A lone arginine stands in a loop at this site on an inorganic diphosphatase from Chitinophagaceae, an enzyme that splits pyrophosphate into phosphate. Nearby lie a largely hydrophobic loop and a helical face that mixes leucine and phenylalanine with polar side chains. The binder is a 68-residue miniprotein.

Target sequence: MDVVIETPKLSRQKYAFDKATKLFRLKKVLAPGLVFPFDFGFIPGTKGEDGDPLDILVLSEYQGFPGCIMDVRIVGCLQATQTTGGKRSYRNDRYIGILEQSSEYDRIMSLEELPDTLIDSIKLFFTTYLQAEGKSIQWEENLNARLAMEKLNGET

Starting binder: SLERIYKLFFEISGKEPPFFFGAENEEERYSVAELILRSYINQFKKKMSEEDYEKIERLIEAIKRRRR

In silico complex, binder last:
């Protein structure tokens, strides 16, 4: 399926698509020393609870660019809620996909086939990223490929 | 050195060094190391032994002393 990359792997900056200009806007610079571990973007044609397209992290040995369209296989979802400054929490899930051209990840068909250490490191990145902004995240049960696709189809 | 801090983090966590770690200078390395260790505690506290928790707290204090 098509995924639009907003923030490339190893970026110290977070970019987001700006609907008004139809360009990618630099939204923030990460805390010094943090970089995105993989390409991060959205699944076009989807709508989360906040009205924005669903977020996805794309695993590969490559690096995209803001506006890059990648062909991605969905393998799971890291479910979470996020709280800002003690305010109400909201749904903040991250889909996990594999770039179809990836050689490193080409055999991975579902999230449970990835090393737990990799998944924990991805979660640690987002926990650290949000904590640097005074936000907290609570991780919930992960979804495998089948359940993630069922959830995704309900949000299209 | 900062290299020793990374090795202790890996030893305590049982994880490889975080691949999202992109510090460009020594000050950034100390800053992000503290941030990551605090986030690790927040994320894994319920699964963490008391011994490991105390080791991580000692690393955080060592980092804070070096940043002064």
């Amino acid at each position: 399926m098509d995924v639009v990359i907003e923030t490339p792997k190893l970026s110290r900056q977070k970019y987001a698509f700006d609907k008004a200009t139809k360009l990618f806007r630099l939204k923030k610079v990460l805390a010094p020393g943090l970089v995105f571990p993989f390409d991060f973007g959205f699944i076009p044609g989807t709508k989360g609870e906040d009205g924005d397209p669903l977020d996805i992290l794309v695993l590969s040995e490559y690096q995209g660019f803001p506006g890059c369209i990648m062909d991605v296989r969905i393998v799971g979802c890291l479910q979470a809620t996020q709280t800002t400054g003690g305010k109400r929490s909201y749904r903040n899930d991250r889909y996990i996909g594999i770039l179809e051209q990836s050689s490193e990840y080409d055999r991975i068909m579902s999230l449970e086939e990835l090393p737990d250490t990799l998944i924990d490191s991805i979660k640690l990145f987002f926990t650290t990223y949000l904590q640097a902004e005074g936000k907290s995240i609570q991780w919930e049960e992960n979804l495998n490929a089948r359940l993630a696709m069922e959830k995704l189809n309900g949000e299209t | 050195s900062l290299e020793r801090i990374y090795k202790l983090f890996f030893e305590i966590s049982g994880k490889e060094p975080p691949f999202f770690f992109g510090a460009e200078n020594e000050e950034e390395r100390y800053s992000v190391a503290e941030l990551i260790l605090r986030s690790y505690i927040n994320q894994f506290k319920k699964k963490m032994s008391e011994e490991d928790y105390e080791k991580i707290e000692r690393l955080i204090e060592a980092i804070k002393r070096r940043r002064r």

All structures here are predictions, and every verdict on binding is computed from them rather than measured.

At the start, a binder loop lays Phe19 and Phe20 on the target's hydrophobic patch around Pro37. The binder's Glu24 and Glu28 form salt bridges with the arginine, Arg12, and its second helix runs along the target's Leu124, Thr127, Thr128 and Gln131. Each candidate carries edits to the parent, the best binder so far.

The first candidate, G22A with S39G, is predicted to bind better. In the binder's loop, Ala22 keeps the backbone hydrogen bonds to the target's Arg12 and Gly33 and adds a contact with Val35. In the second helix, Gly39 gives up the serine's hydrogen bonds to Thr128 and Gln131, while the binder's Ile36 comes to rest on the target's Leu34. The helix may be settling closer, though either edit could supply the gain. Both carry forward.

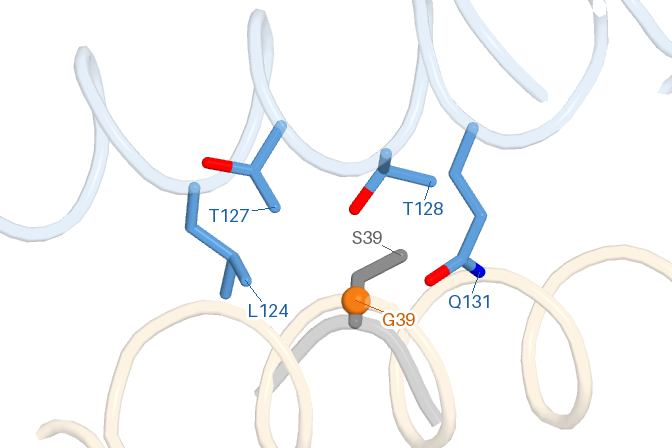
S39G beside the target's Leu124, Thr127, Thr128 and Gln131, with the old side chain in gray, the new in orange and target residues in blue. Throughout, dashed lines are the polar contacts of just the one model drawn; the text goes by what most predictions agree on, which may be fewer bonds.

With A22Y, G39D and Q43Y, predicted binding is sharply reduced. The binder cannot be placed reliably, so there are no new contacts to read. In the parent, Gln43 hydrogen-bonds to the target's Thr127 and the backbone of Asp120 and Leu124. A tyrosine would struggle to copy that, and the other edits add bulk where small residues sit, so any of them could be responsible.

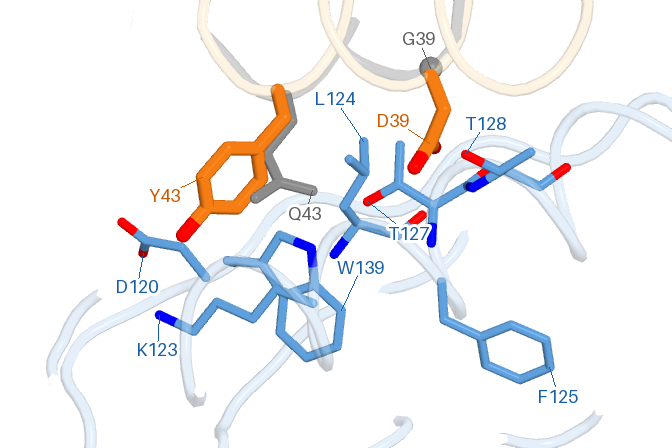
Q43Y and G39D, laid onto the parent's pose, near the target's Asp120, Leu124, Thr127 and Thr128.

The combination of P17F, V32A and N42Q is favored by the calculation and becomes the parent. The binder's Gln42, longer than asparagine, keeps the target's Thr127 and also reaches Ser136. Ala32 holds on to Gly33 but lets go of Leu34, and Phe17 has no lasting contact. The backbone of binder Gly39 also gains a hydrogen bond to Gln131. A snugger helix is plausible, but the credit cannot be divided.

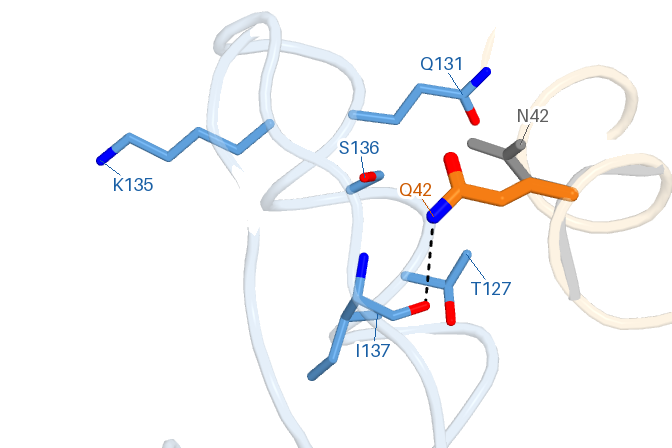
N42Q with the target's Thr127, Gln131 and Ser136.

Next comes P18F, which is predicted to bind worse. The binder's proline only grazes the target's Leu124, whereas the phenylalanine meets Thr117, Leu118 and Ser121, and neighboring Phe17 joins the interface too. But Phe19 loses the target's Pro37, Phe38 and Leu118. The loop seems to trade a good hydrophobic fit for a poorer one, so Pro18 stays.

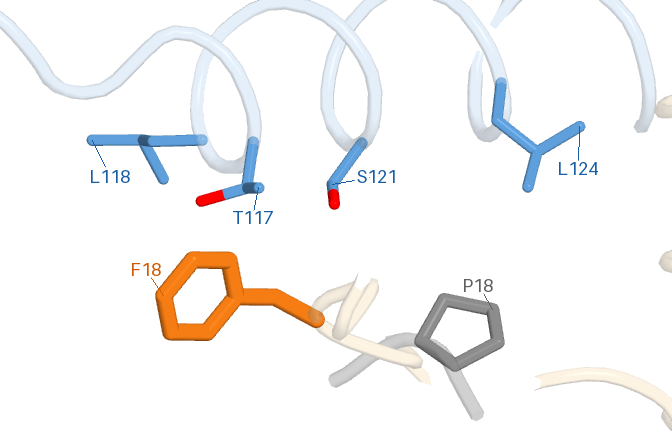
P18F with the target's Thr117, Leu118, Ser121 and Leu124.

Pairing F20Y with A23E is predicted to destabilize the complex severely. The binder's Phe20 lies among the target's Leu34, Val35, Pro37, Leu124 and Phe125, with a backbone hydrogen bond to Val35. Of these, Tyr20 keeps only Pro37, and it now bonds to the backbone of Ser121. Glu23 gains a salt bridge to Arg12, but Phe19 comes off its patch. Either edit might be what displaces the loop.

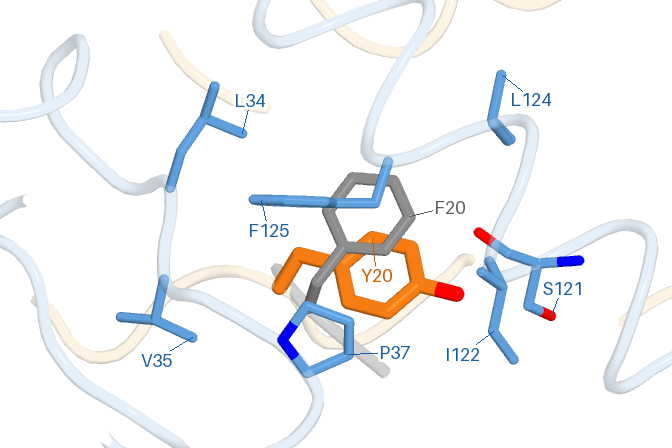
F20Y among the target's Leu34, Val35, Pro37, Ser121, Leu124 and Phe125.

E24R reverses a charge in the binder's loop, and predicted binding is improved. A salt bridge with the target's Arg12 gives way to contact between like charges, while the binder's Glu28 picks up Gly33. Arginines can stack their flat ends, and exposed salt bridges are often worth little, but the contacts do not clearly explain the gain. Arg24 joins the parent.

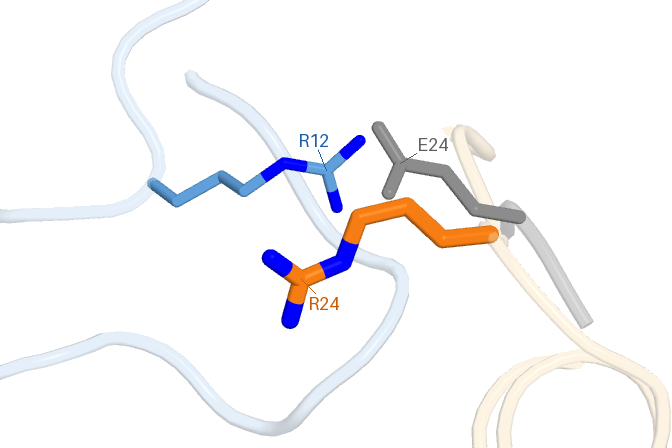
E24R next to the target's Arg12.

The candidate with F20N and Y40W is strongly disfavored by the calculation. No dependable arrangement of the complex emerges. A small, polar asparagine is a poor stand-in for the binder's Phe20 in its hydrophobic pocket, which makes it the natural suspect. Still, tryptophan also adds bulk where Tyr40 meets the target's Leu124.

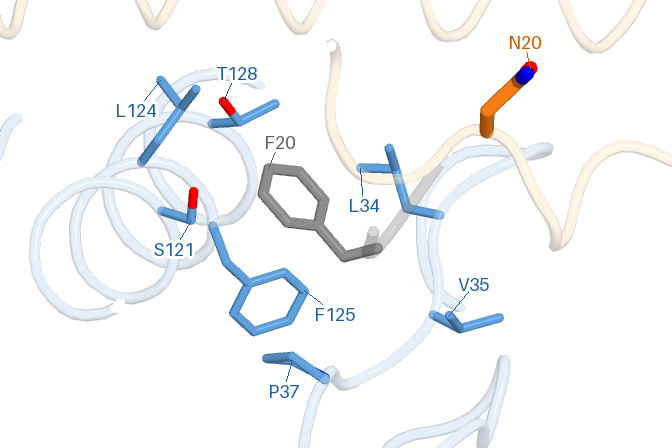
F20N, laid onto the parent's pose, among the target's Leu34, Val35, Pro37, Leu124 and Phe125.

F20M, on its own, is predicted to bind far worse. Methionine is hydrophobic, yet it holds none of the phenylalanine's contacts, including the backbone bond to the target's Val35. The binder's Phe19 shifts from Phe38 and Leu118 to Phe125, and its Lys15 leaves Thr117. The pocket apparently needs the shape of a flat, rigid ring as well as an oily surface.

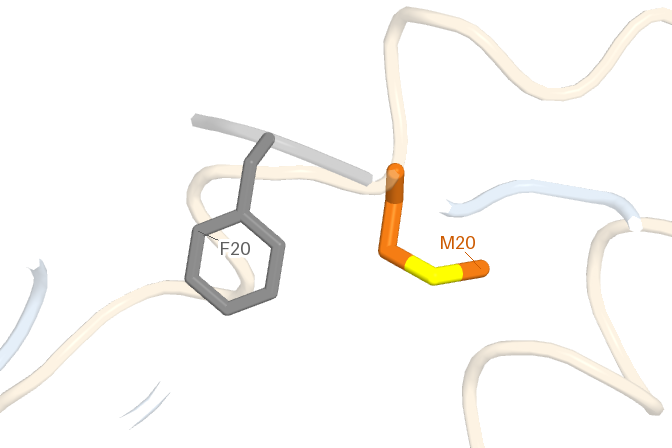
F20M, with the old binder laid onto the new pose and no target residue near enough to draw.

When K15Y, E28H and A32S come together, predicted binding drops steeply. The binder's Tyr15 touches the target's Asp120 and Leu124, but loses Thr117 and the lysine's salt bridge to Asp120. His28 keeps Pro32 without Gly33, and Ser32 still meets Gly33. The binder's Ala22 and Arg24 both lose Arg12, so the loop appears to loosen at both ends, through no single identifiable edit.

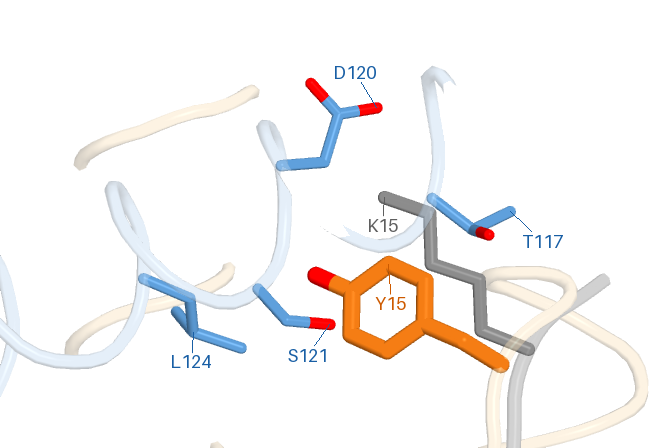
K15Y near the target's Thr117, Asp120, Ser121 and Leu124.

K15R plus G39Q is also predicted to bind much worse. The binder's Arg15 preserves the lysine's contacts, salt bridge included. Gln39 presses a side chain against the target's Thr127, Thr128 and Gln131, the backbone hydrogen bond to Gln131 disappears, and the binder's Gln42 loses Thr127. Crowding at position 39 is the likelier cause, although that edit is not tested alone.

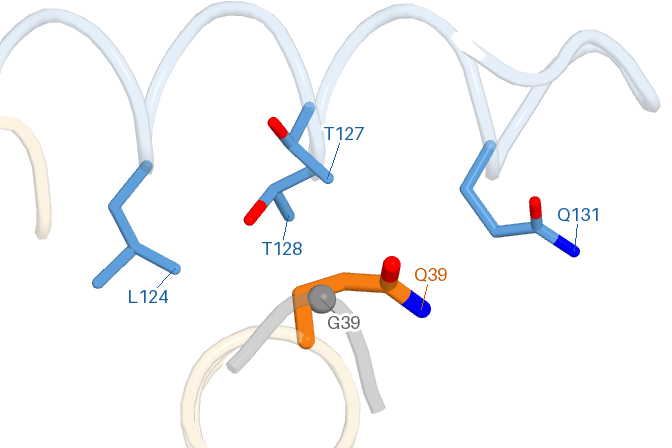
G39Q facing the target's Leu124, Thr127, Thr128 and Gln131.

The single edit A23P is predicted to stabilize the complex and is kept. Both alanine and proline merely brush the target's Gly33, and the binder's Lys15 actually loses some contact with Asp120. The contacts therefore offer no explanation. Proline restricts the backbone, so it may help hold the loop in its binding shape.

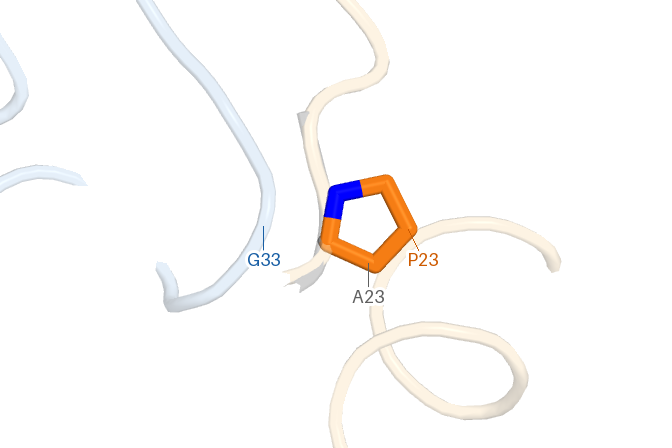
A23P beside the target's Gly33.

For P23S with E28K, the calculation turns heavily unfavorable. It leaves the binder's position uncertain. Serine would restore flexibility to the loop, while lysine reverses the charge of a residue that rests on the target's Pro32 and Gly33, near the positive Arg12. Either could matter, and the parent stands.

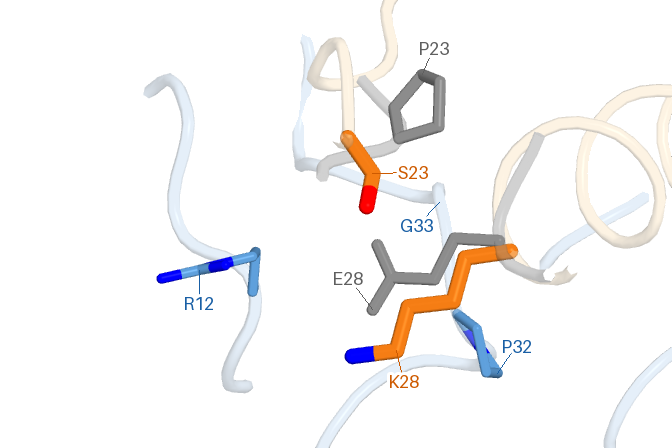
E28K and P23S near the target's Arg12, Pro32 and Gly33.

F19H, F20I and Y40W together greatly reduce predicted binding. Where the binder's Phe19 covers the target's Pro37, Phe38, Leu118 and Ser121, the more polar histidine touches only Pro37. Ile20 keeps the backbone bond to Val35 and contacts with Pro37 and Phe125, but misses Leu34 and Leu124. Trp40 does lean on Leu124, which probably cannot make up for the thinner hydrophobic contact in the loop.

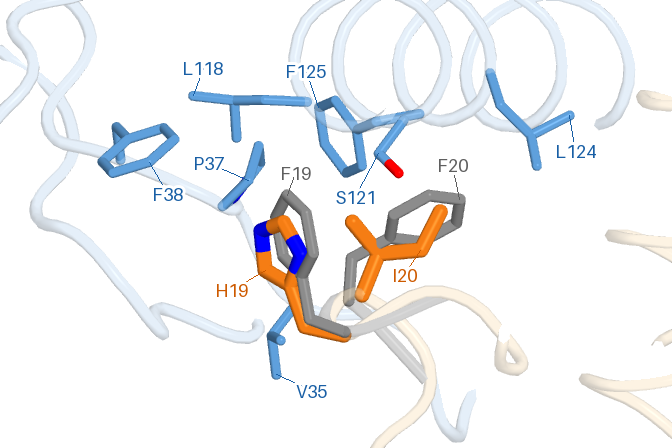
F20I and F19H with the target's Val35, Pro37, Phe38, Leu118 and Phe125.

After R38K, predicted binding is essentially unchanged. Both side chains are positive, and both only skim the target's Gln131, so a neutral result makes sense at this edge of the binder's second helix. Lys15 regains its contact with Asp120, to no evident benefit. The parent keeps Arg38.

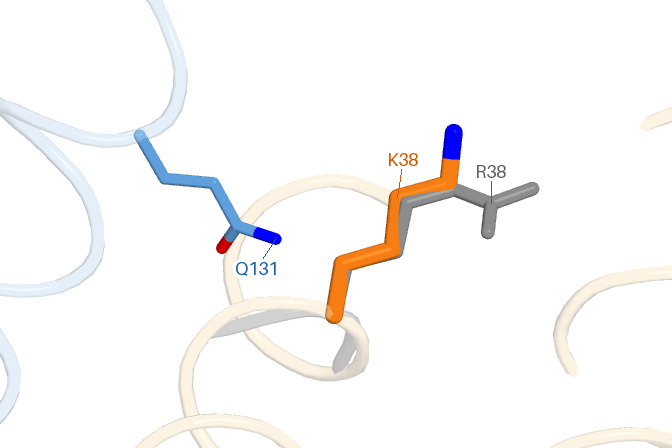
R38K near the target's Gln131.

E16P with I63L is neither favored nor disfavored by the calculation. Position 16 in the binder's loop and position 63 in its third helix have no persistent contact with the target, before or after. Lys15 again recovers its contact with Asp120, and neither edit is retained.

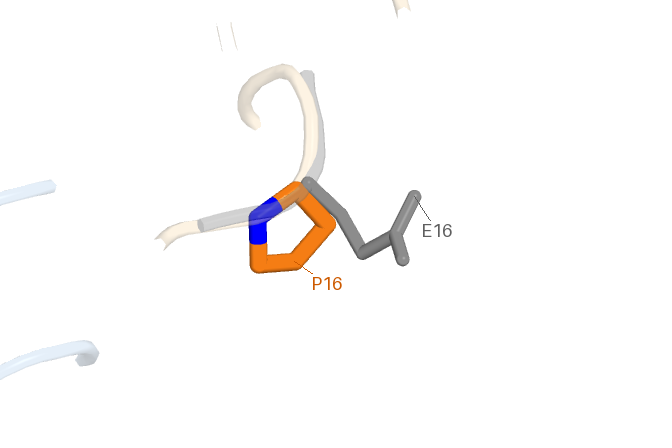
E16P, with no target residue close enough to show.

A candidate carrying I5V, S31I and L35N is predicted to bind better and takes over as parent. The binder's Ile31 rests against the target's Pro32, which serine scarcely reaches, and a branched hydrocarbon suits a proline ring. Asn35 eases away from the target's Ala132, and Val5, in the first helix, makes no steady contact. The binder's Gln42 gains Gln131 as Phe20 loses Pro37. Ile31 is an appealing explanation, but it is not isolated.

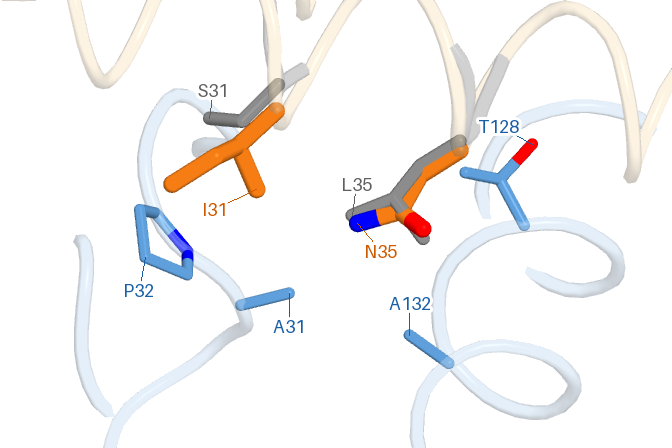
L35N and S31I with the target's Ala31, Pro32, Thr128 and Ala132.

F20Y returns, now alone, and predicted binding stays about level. The binder's Tyr20 keeps the target's Val35 and Phe125, exchanges Leu34 and Leu124 for Pro37 and Ser121, and hydrogen-bonds to the backbone of Ser121 and Phe125. The pocket thus seems to accept a ring whose hydroxyl finds partners. The earlier loss with this edit may reflect A23E or the different parent. With nothing gained, Phe20 stays.

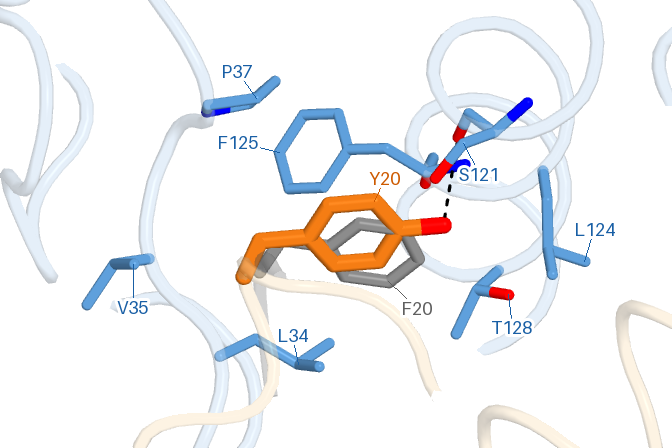
F20Y surrounded by the target's Leu34, Val35, Pro37, Ser121, Leu124 and Phe125.

The best design overall is that parent, which is predicted to bind far better than the start, with a confidently modelled interface. It carries I5V, P17F, G22A, A23P, E24R, S31I, V32A, L35N, S39G and N42Q.

Final binder: SLERVYKLFFEISGKEFPFFFAPRNEEERYIAAENILRGYIQQFKKKMSEEDYEKIERLIEAIKRRRR

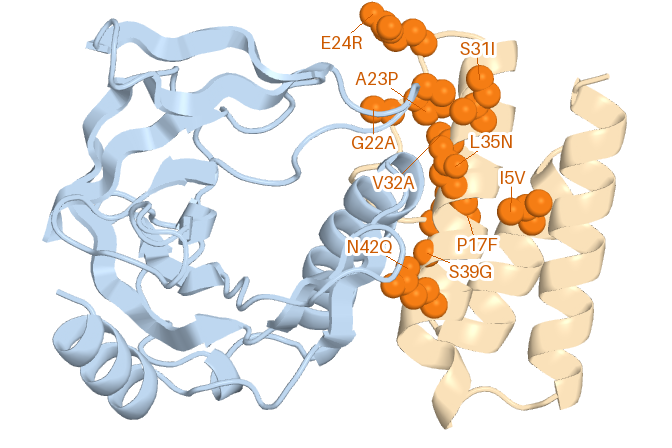
The whole final complex, with the target in pale blue, the binder in pale orange and side chains that differ from the start as orange spheres.

For this target, the predictions favor a binder loop anchored by aromatic rings. Phe19 covers the target's Pro37, Phe38 and Leu118, while Phe20, or a tyrosine, sits against Val35 and Phe125. Backbone hydrogen bonds from positions 20 and 22 fasten the loop to the target's Val35, Gly33 and Arg12, and prolines are preferred at 18 and 23. Near Arg12, arginine at binder position 24 beats glutamate, while Glu28 supplies a salt bridge in the final model.

Along the second helix, the favored designs have small residues at 32 and 39, hydrophobic ones at 31 and 36, and glutamines at 42 and 43 against the target's Thr127 and its neighbors. The evidence for these comes from grouped edits or modelled contacts, so it is less firm. The predictions argue against losing the ring at 20 and against added contacts that dislodge Phe19. More tentatively, they discourage long or charged side chains at 39 and giving up the acid at 28.